Reshaping a nanobody against an XdhC-CoxI domain protein

The surface this nanobody covers consists mainly of a helix, the loop that follows it and a neighbouring strand. It belongs to a bacterial XdhC-CoxI domain-containing protein, of which the sequence here may be a single domain.

Target sequence: MALAEDLAVRDRWVAEGKKVAVATVISAVGSTPRPPGSRLLLSSAGEVVGSVSSGCVEGDVTVRAEAVLAGADPNVVTYGITDDQAFEVGLSCGGTIRVLIERW

Starting nanobody: EVQVVESGGGLVQPGGSLRLSCAASGFTSGTIIDYMGWYRQAPGNQHERVAIISRDGRTDYPDSVKGRFTISRDNAKNTGYLQMNSLKSEDTAVYYCAALPEDYDGGPYWGQGTQVTVSS

The predicted pose of the binder on its target:
């Protein structure tokens, strides 16, 4: 998604009284599903917009984003997407991504 | 080997209570579990966060369970608990524990799940 669209989602959720976390792909090596700059937004109500891996690691990213909403420090996580993980979701999820997870 | 094991699920009538336990083990000595969380999944649905707790004891709950469910943890035992009161049929699901260590090396680590069924 474009940054302007992401900010509009964040602004809408904040106006609704929700907290927002963002997960951003900050680097990618190999054939990754999403390029650097890709974002996933999570609201405190559990709403999700966007993607960092098109399904490969979104469950884990969501847990970390929820921890950030509960007060965890921002952090960067490295995900090595294996051939097995890519095969399970039927996507081309190879390579390695680094994802910054922070409160927005 | 890291393991997360849930227990305490079962069949209960509406209005009843259950206490779930989440035992995390197999971490390297000195590993800090930063956050523990409970998630649930009913058939055909995505998982839903039910409760999360930091090592400092800060908690968060969705509105659907707020006031009915209480998460707690015993840091010395690396064990988390979910007290579920005033259970409703809508709470029927498989409940999963997730343990998130402090650094990016591991986790989150998921348990295999424990079934909770609320039915008259």
């Amino acid at each position: 998604m474009a940054l302007a669209e992401d900010l509009a989602v964040r602004d809408r959720w904040v106006a609704e009284g929700k907290k927002v976390a963002v997960a951003t792909v900050i680097s990618a090596v190999g054939s990754t599903p999403r390029p650097p700059g890709s974002r996933l937004l999570l609201s405190s109500a559990g709403e999700v917009v966007g993607s960092v891996s098109s399904g490969c690691v979104e469950g884990d990213v969501t847990v970390r984003a929820e921890a950030v909403l509960a007060g965890a420090d921002p952090n960067v996580v490295t995900y090595g997407i294996t051939d097995d993980q890519a095969f399970e979701v039927g996507l081309s999820c190879g390579g390695t991504i680094r994802v910054l997870i922070e409160r927005w | 080997e890291v393991q997360v094991v849930e227990s305490g699920g079962g069949l209960v009538q509406p209005g009843g209570s259950l206490r779930l336990s989440c035992a995390a083990s197999g971490f390297t000595s000195g590993t800090i579990i930063d956050y523990m969380g409970w998630y649930r999944q009913a058939p055909g649905n995505q998982h839903e966060r039910v409760a999360i707790i930091s090592r400092d004891g800060r908690t968060d709950y969705p509105d659907s369970v707020k006031g009915r469910f209480t998460i707690s943890r015993d840091n010395a035992k690396n064990t988390g608990y979910l007290q579920m009161n005033s259970l409703k049929s809508e709470d029927t699901a498989v409940y999963y524990c997730a343990a998130l260590p402090e650094d990016y090396d591991g986790g989150p680590y998921w348990g295999q799940g424990t079934q909770v069924t609320v039915s008259s």

Every structure and every effect on binding described here comes from calculation, with no experiment behind it. Residues are numbered sequentially along each chain, not by an antibody scheme. Each candidate is made from the best design so far, the incumbent, beginning with a starting nanobody that has no reliable placement on the target.

The first candidate carries P108Y in CDR3, and predicted affinity decreases. Neither version settles into a credible pose, so there are no contacts to explain the loss.

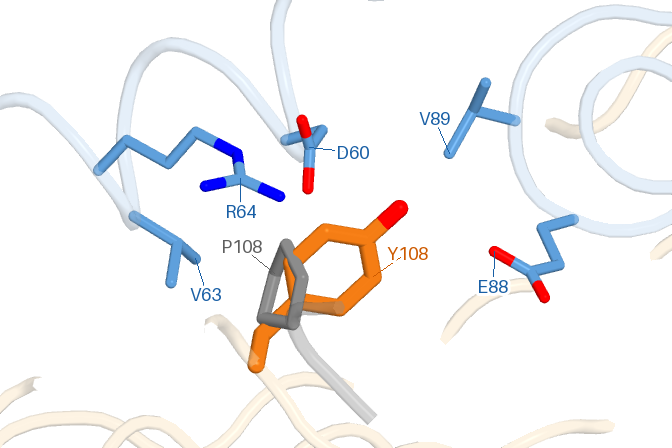
P108Y is shown with the old side chain gray, the new one orange, and target Asp60, Val63, Arg64, Glu88 and Val89 blue. Throughout, dashed lines are the polar contacts of just the one model drawn; some don't hold up in repeat predictions, and the text doesn't count them.

Pairing Y35Q in CDR1 with R58N in CDR2 is disfavored by the calculation. The pose remains uncertain, the two effects cannot be separated, and the starting design stays.

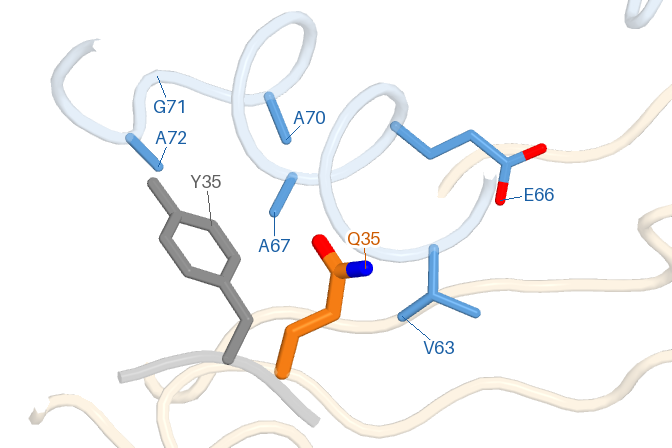
Y35Q is shown with target Val63, Glu66, Ala67, Ala70, Gly71 and Ala72.

With D103K in CDR3, the modelled interface improves, and this becomes the incumbent. The nanobody now has a defined pose, although its Lys103 makes no persistent contact with the target. Reversing the charge may suit an acidic target or alter the loop's shape, but direct contacts do not explain the gain.

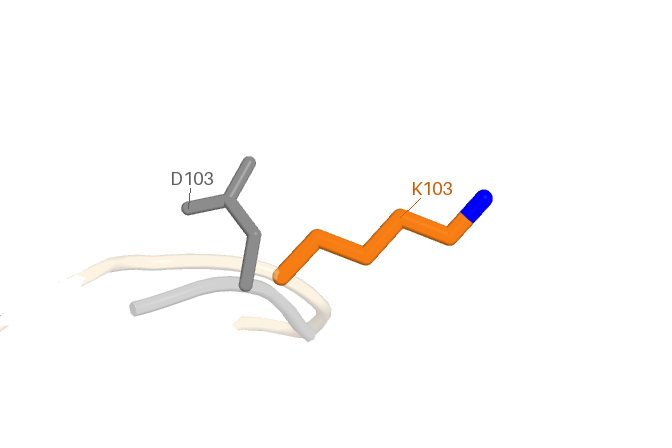
D103K is shown with no target residue near enough to draw.

Combining Y35V with D60M in CDR2 lowers predicted affinity. In the incumbent, binder Tyr35 rests against target Ala67 and Ala72 and hydrogen bonds to the Ala72 backbone, while binder Asp60 only grazes target Ser44. The candidate cannot be placed reliably. Valine lacks tyrosine's reach and ring, a plausible cause, though the methionine may contribute.

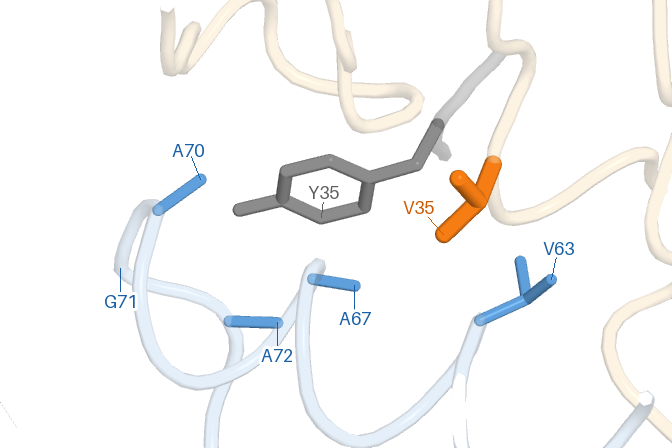
Y35V is shown beside target Val63, Ala67, Ala70, Gly71 and Ala72.

For Y104Q with D105Y, both in CDR3, predicted affinity is far lower. Binder Tyr104 ordinarily hydrogen bonds through its backbone to target Arg64, and binder Asp105 sits against target Thr78, bonding to its backbone and side chain. The substitutions leave no convincing pose. Glutamine could in principle keep a backbone bond, so suspicion falls more on replacing the short aspartate with a bulky ring.

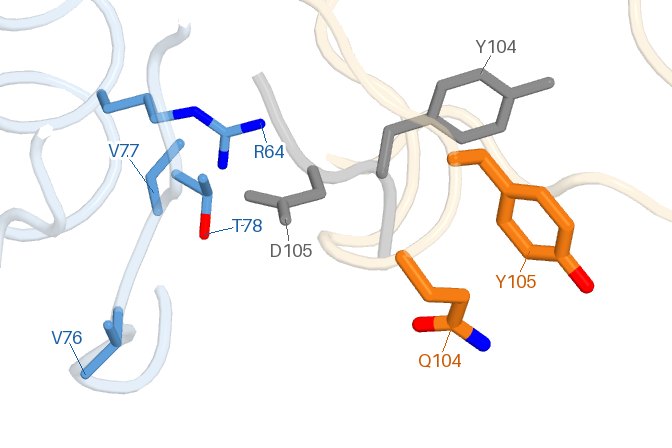
Y104Q and D105Y are overlaid on the earlier pose with target Arg64, Val76, Val77 and Thr78.

When Y35F accompanies P108Y, the modelled interface deteriorates sharply. Phenylalanine cannot make the hydroxyl bond to target Ala72, and tyrosine replaces a compact, rigid proline that lies against target Asp60 and Val63. Either change could account for the pose becoming uncertain.

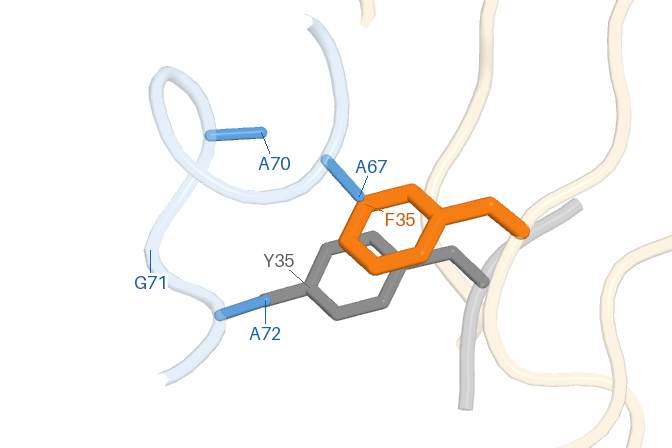
Y35F is shown with target Ala67, Ala70, Gly71 and Ala72.

The CDR3 pair P101V and E102L increases predicted affinity, and both are carried forward. Neither original residue has a lasting target contact, whereas Val101 brushes target Arg64 and the Leu102 backbone hydrogen bonds to it. Further along, binder Gly106 gains a backbone-to-backbone bond with target Thr78, and the binder Gly107 backbone bonds to target Tyr79. Binder Arg49 loses its bond to the target Ser44 backbone. Because the new bonds use the binder's main chain, the benefit probably lies in how the loop sits.

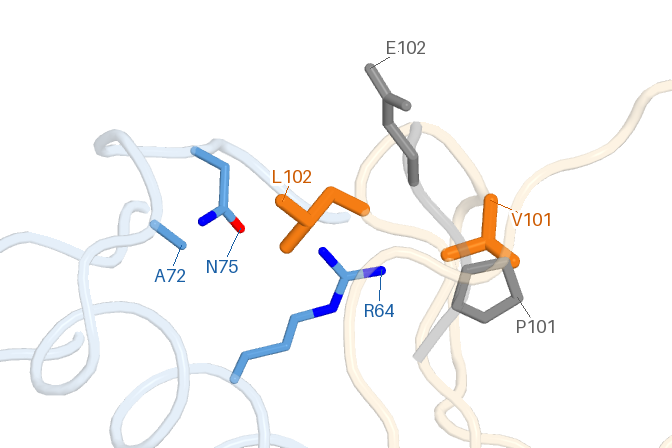
P101V and E102L are shown with target Arg64, Ala72 and Asn75.

I33V in CDR1 together with I52N in CDR2 is favored by the calculation and gives the new incumbent. Binder position 33 has no stable contact either way, and position 52 trades packing against target Ala67 for a glancing touch on Glu66. Binder Tyr35 gives up target Ala72, hydrogen bond included, and gains Val63 and Glu66. Binder Leu102 picks up Ala72, while binder Arg49 leaves Glu66. Seating the ring on the helix may be the advantage, but neither substitution can take sole credit.

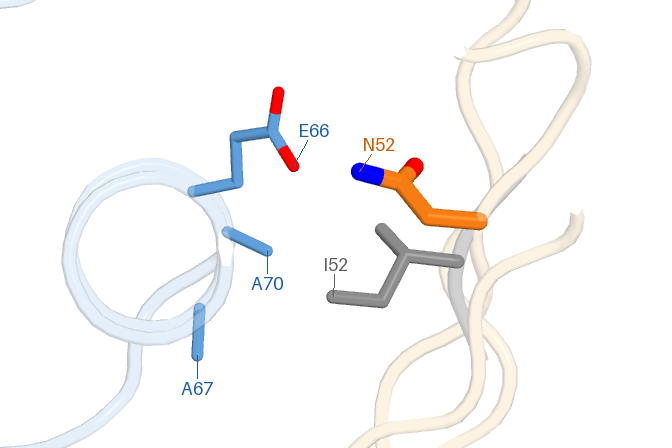
I52N is shown beside target Glu66, Ala67 and Ala70.

With L100D and P108N in CDR3, predicted affinity decreases steeply. Binder Leu100 normally leans on target Arg64, and binder Pro108 on target Asp60 and Val63, but the candidate has no dependable pose. Although aspartate looks a natural partner for arginine, these positions may need nonpolar surface more than polar pairing.

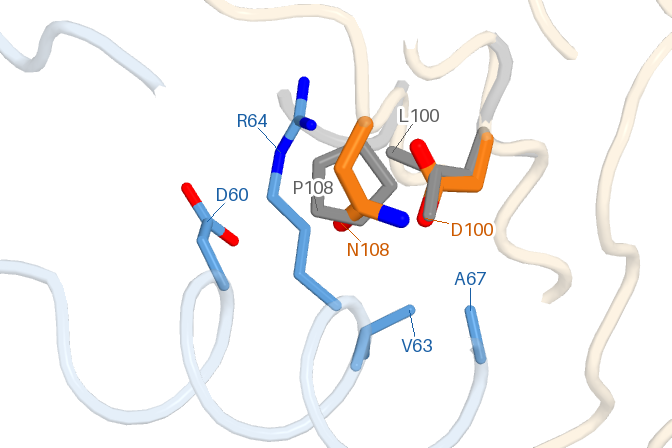
L100D and P108N are overlaid on the earlier pose with target Asp60, Val63, Arg64 and Ala67.

Y35F on its own improves the modelled interface and is kept. Binder Tyr35 by now contacts target Val63, Glu66 and Ala67 and hydrogen bonds to Glu66. Phe35 forfeits that bond but retains the packing and extends it to Ala70. Binder Ala98 also reaches Val63, while binder Leu102 loses Ala72. The plain ring seems better suited to this largely nonpolar helix face. Its earlier poor showing came alongside P108Y, and at a stage when the ring sat differently.

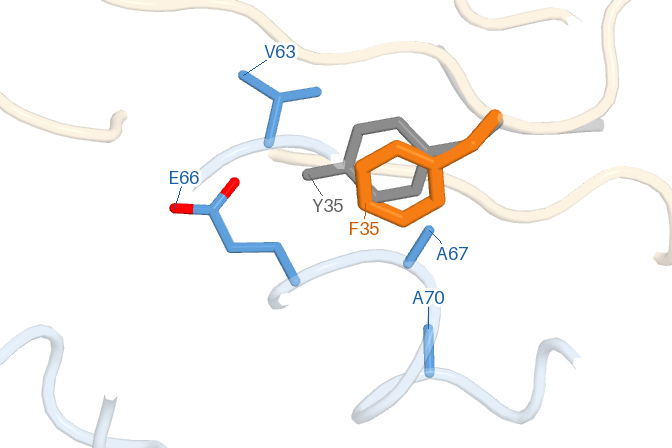
Y35F is shown against target Val63, Glu66, Ala67 and Ala70.

Introducing F35I with V101D makes predicted affinity much lower. Binder Ile35 keeps target Glu66 and Ala67 but misses Val63 and Ala70, and binder Asp101 loses valine's light touch on Arg64. The bonds from binder Leu102 and Tyr104 to Arg64 disappear, as does that from binder Asp105 to the target Thr78 backbone. Target Glu66 gains a salt bridge with binder Arg49 and a hydrogen bond with Asn52, and binder Leu100 meets Val63, but these apparently cannot make up for the lost ring packing and CDR3 bonds.

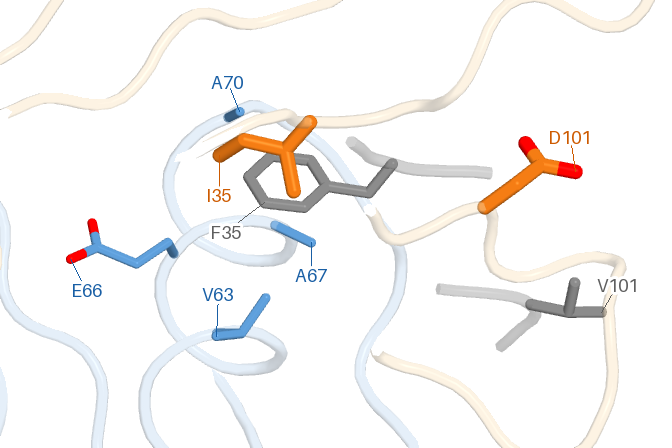
F35I and V101D are shown with target Val63, Glu66, Ala67 and Ala70.

L100V combined with G107L is strongly disfavored by the calculation. The incumbent's Leu100 lies along target Arg64 and its Gly107 backbone bonds to target Tyr79, whereas the candidate's placement is unresolved. Valine may be the wrong shape, or leucine may not fit where glycine lets the loop approach closely.

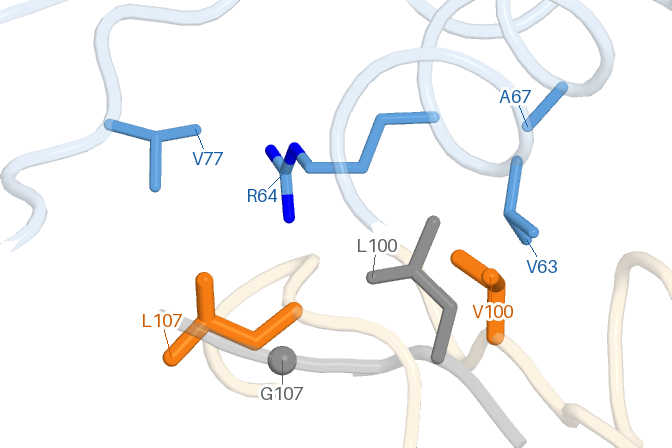
L100V and G107L are shown with target Val63, Arg64, Ala67 and Val77.

F35Y with G107N brings a large decrease in predicted affinity. With no trustworthy pose, neither the ring's helix contacts nor the bond to target Tyr79 can be followed. Restoring the hydroxyl undoes a favorable change, and asparagine may also crowd the loop.

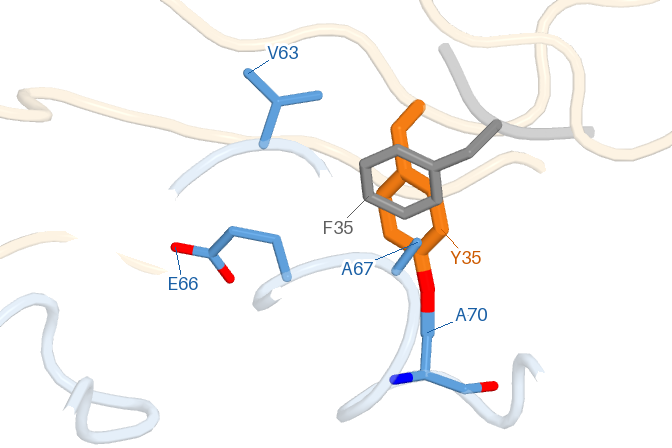
F35Y is shown beside target Val63, Glu66, Ala67 and Ala70.

With D105W alone, predicted affinity is far lower. Binder Asp105 nestles against target Thr78 and hydrogen bonds to its backbone, whereas Trp105 finds no lasting contact. The backbone bonds from binder Gly106 to target Thr78 and from binder Gly107 to target Tyr79 go too. The small polar aspartate seems to hold this stretch of CDR3 against the strand in a way a bulky ring cannot, which also fits the earlier candidate containing D105Y.

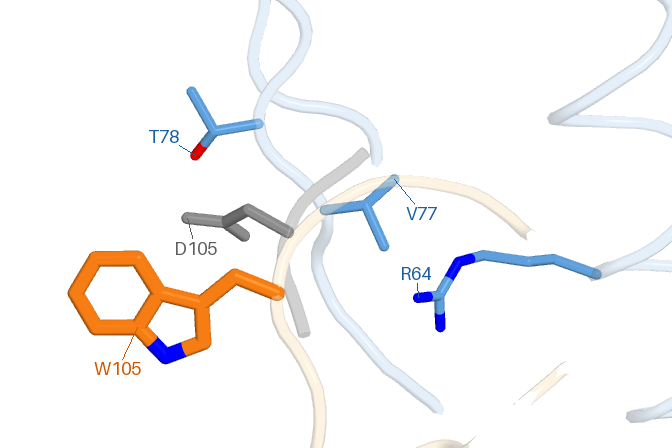
D105W is shown with target Arg64, Val77 and Thr78.

When F35Y is paired with L100I, the modelled interface deteriorates greatly. Binder Tyr35 touches the same helix residues as Phe35, and binder Ile100 adds target Val63 to Arg64. Binder Ser54 meets target Ala70, Leu102 meets target Asn75, and Asp105 gains a bond to target Thr78. Against that, binder Tyr39 and Ala98 lose their packing on target Glu66 and Val63 respectively, and the Leu102 backbone releases Arg64. Isoleucine, branching close to the backbone, may shift the loop, but this mixed exchange does not clearly explain so large a loss.

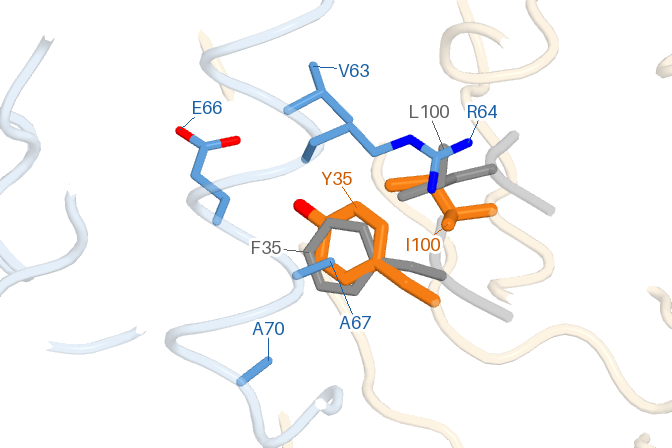
F35Y and L100I are shown with target Val63, Arg64, Glu66, Ala67 and Ala70.

The single substitution G107D sharply decreases predicted affinity. The incumbent's Gly107 bonds through its backbone to target Tyr79, but with aspartate there the nanobody cannot be placed with any certainty. Repulsion from nearby target Asp60 is possible. Since the candidates with uncharged leucine or asparagine here also fare poorly, albeit with second substitutions, a need for glycine's small size or flexibility is the simpler inference.

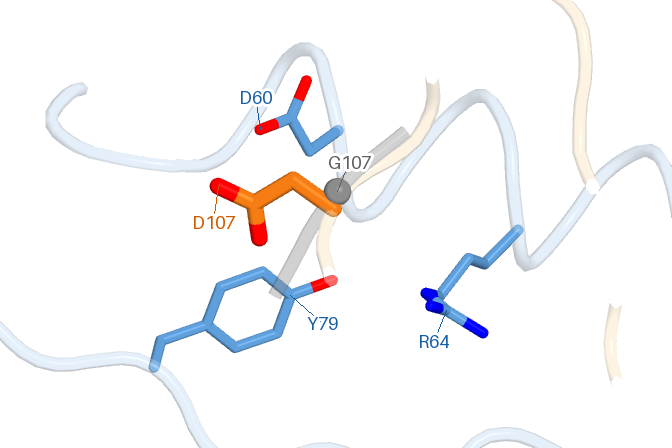
G107D is shown with target Asp60, Arg64 and Tyr79.

The best design overall is the incumbent produced by the lone Y35F substitution. It carries I33V, Y35F, I52N, P101V, E102L and D103K, its interface is modelled with confidence, and its predicted affinity is far higher than that of the starting nanobody.

Final nanobody: EVQVVESGGGLVQPGGSLRLSCAASGFTSGTIVDFMGWYRQAPGNQHERVANISRDGRTDYPDSVKGRFTISRDNAKNTGYLQMNSLKSEDTAVYYCAALVLKYDGGPYWGQGTQVTVSS

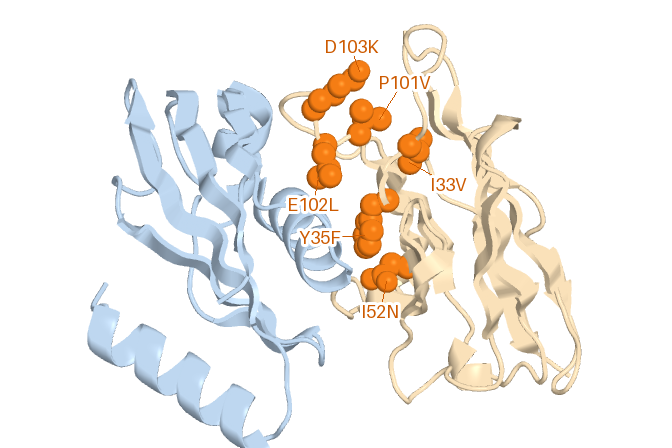
The whole final complex is shown with the target pale blue, the binder pale orange, and the side chains that differ from the start as orange spheres.

Against this target, the predictions favor nonpolar packing on the helix, with CDR3 held in place by hydrogen bonds. Binder position 35 does best as phenylalanine, spanning target Val63, Glu66, Ala67 and Ala70. Binder Tyr39, Ala98, Pro108 and Trp110 also gather around target Val63, and binder Leu100 lies against target Arg64. Binder Tyr39, Trp110 and Arg58 add hydrogen bonds to target Glu66, Asp60 and the Ala70 backbone respectively, though none is tested in isolation. The backbones of binder Leu102, Tyr104 and Gly106 bond to target Arg64, while binder Asp105, Gly106 and Gly107 engage the strand at target Thr78 and Tyr79.

The calculations favor keeping the short aspartate at binder position 105, glycine at 107 and proline at 108, with nonpolar residues at 101 and 102 and lysine over aspartate at 103. They argue against bulky rings at 105 or 108 and added side chains at 107. Less certainly, because the evidence comes from paired substitutions, they also discourage removing the ring at 35, replacing leucine at 100 or putting an acid at 101.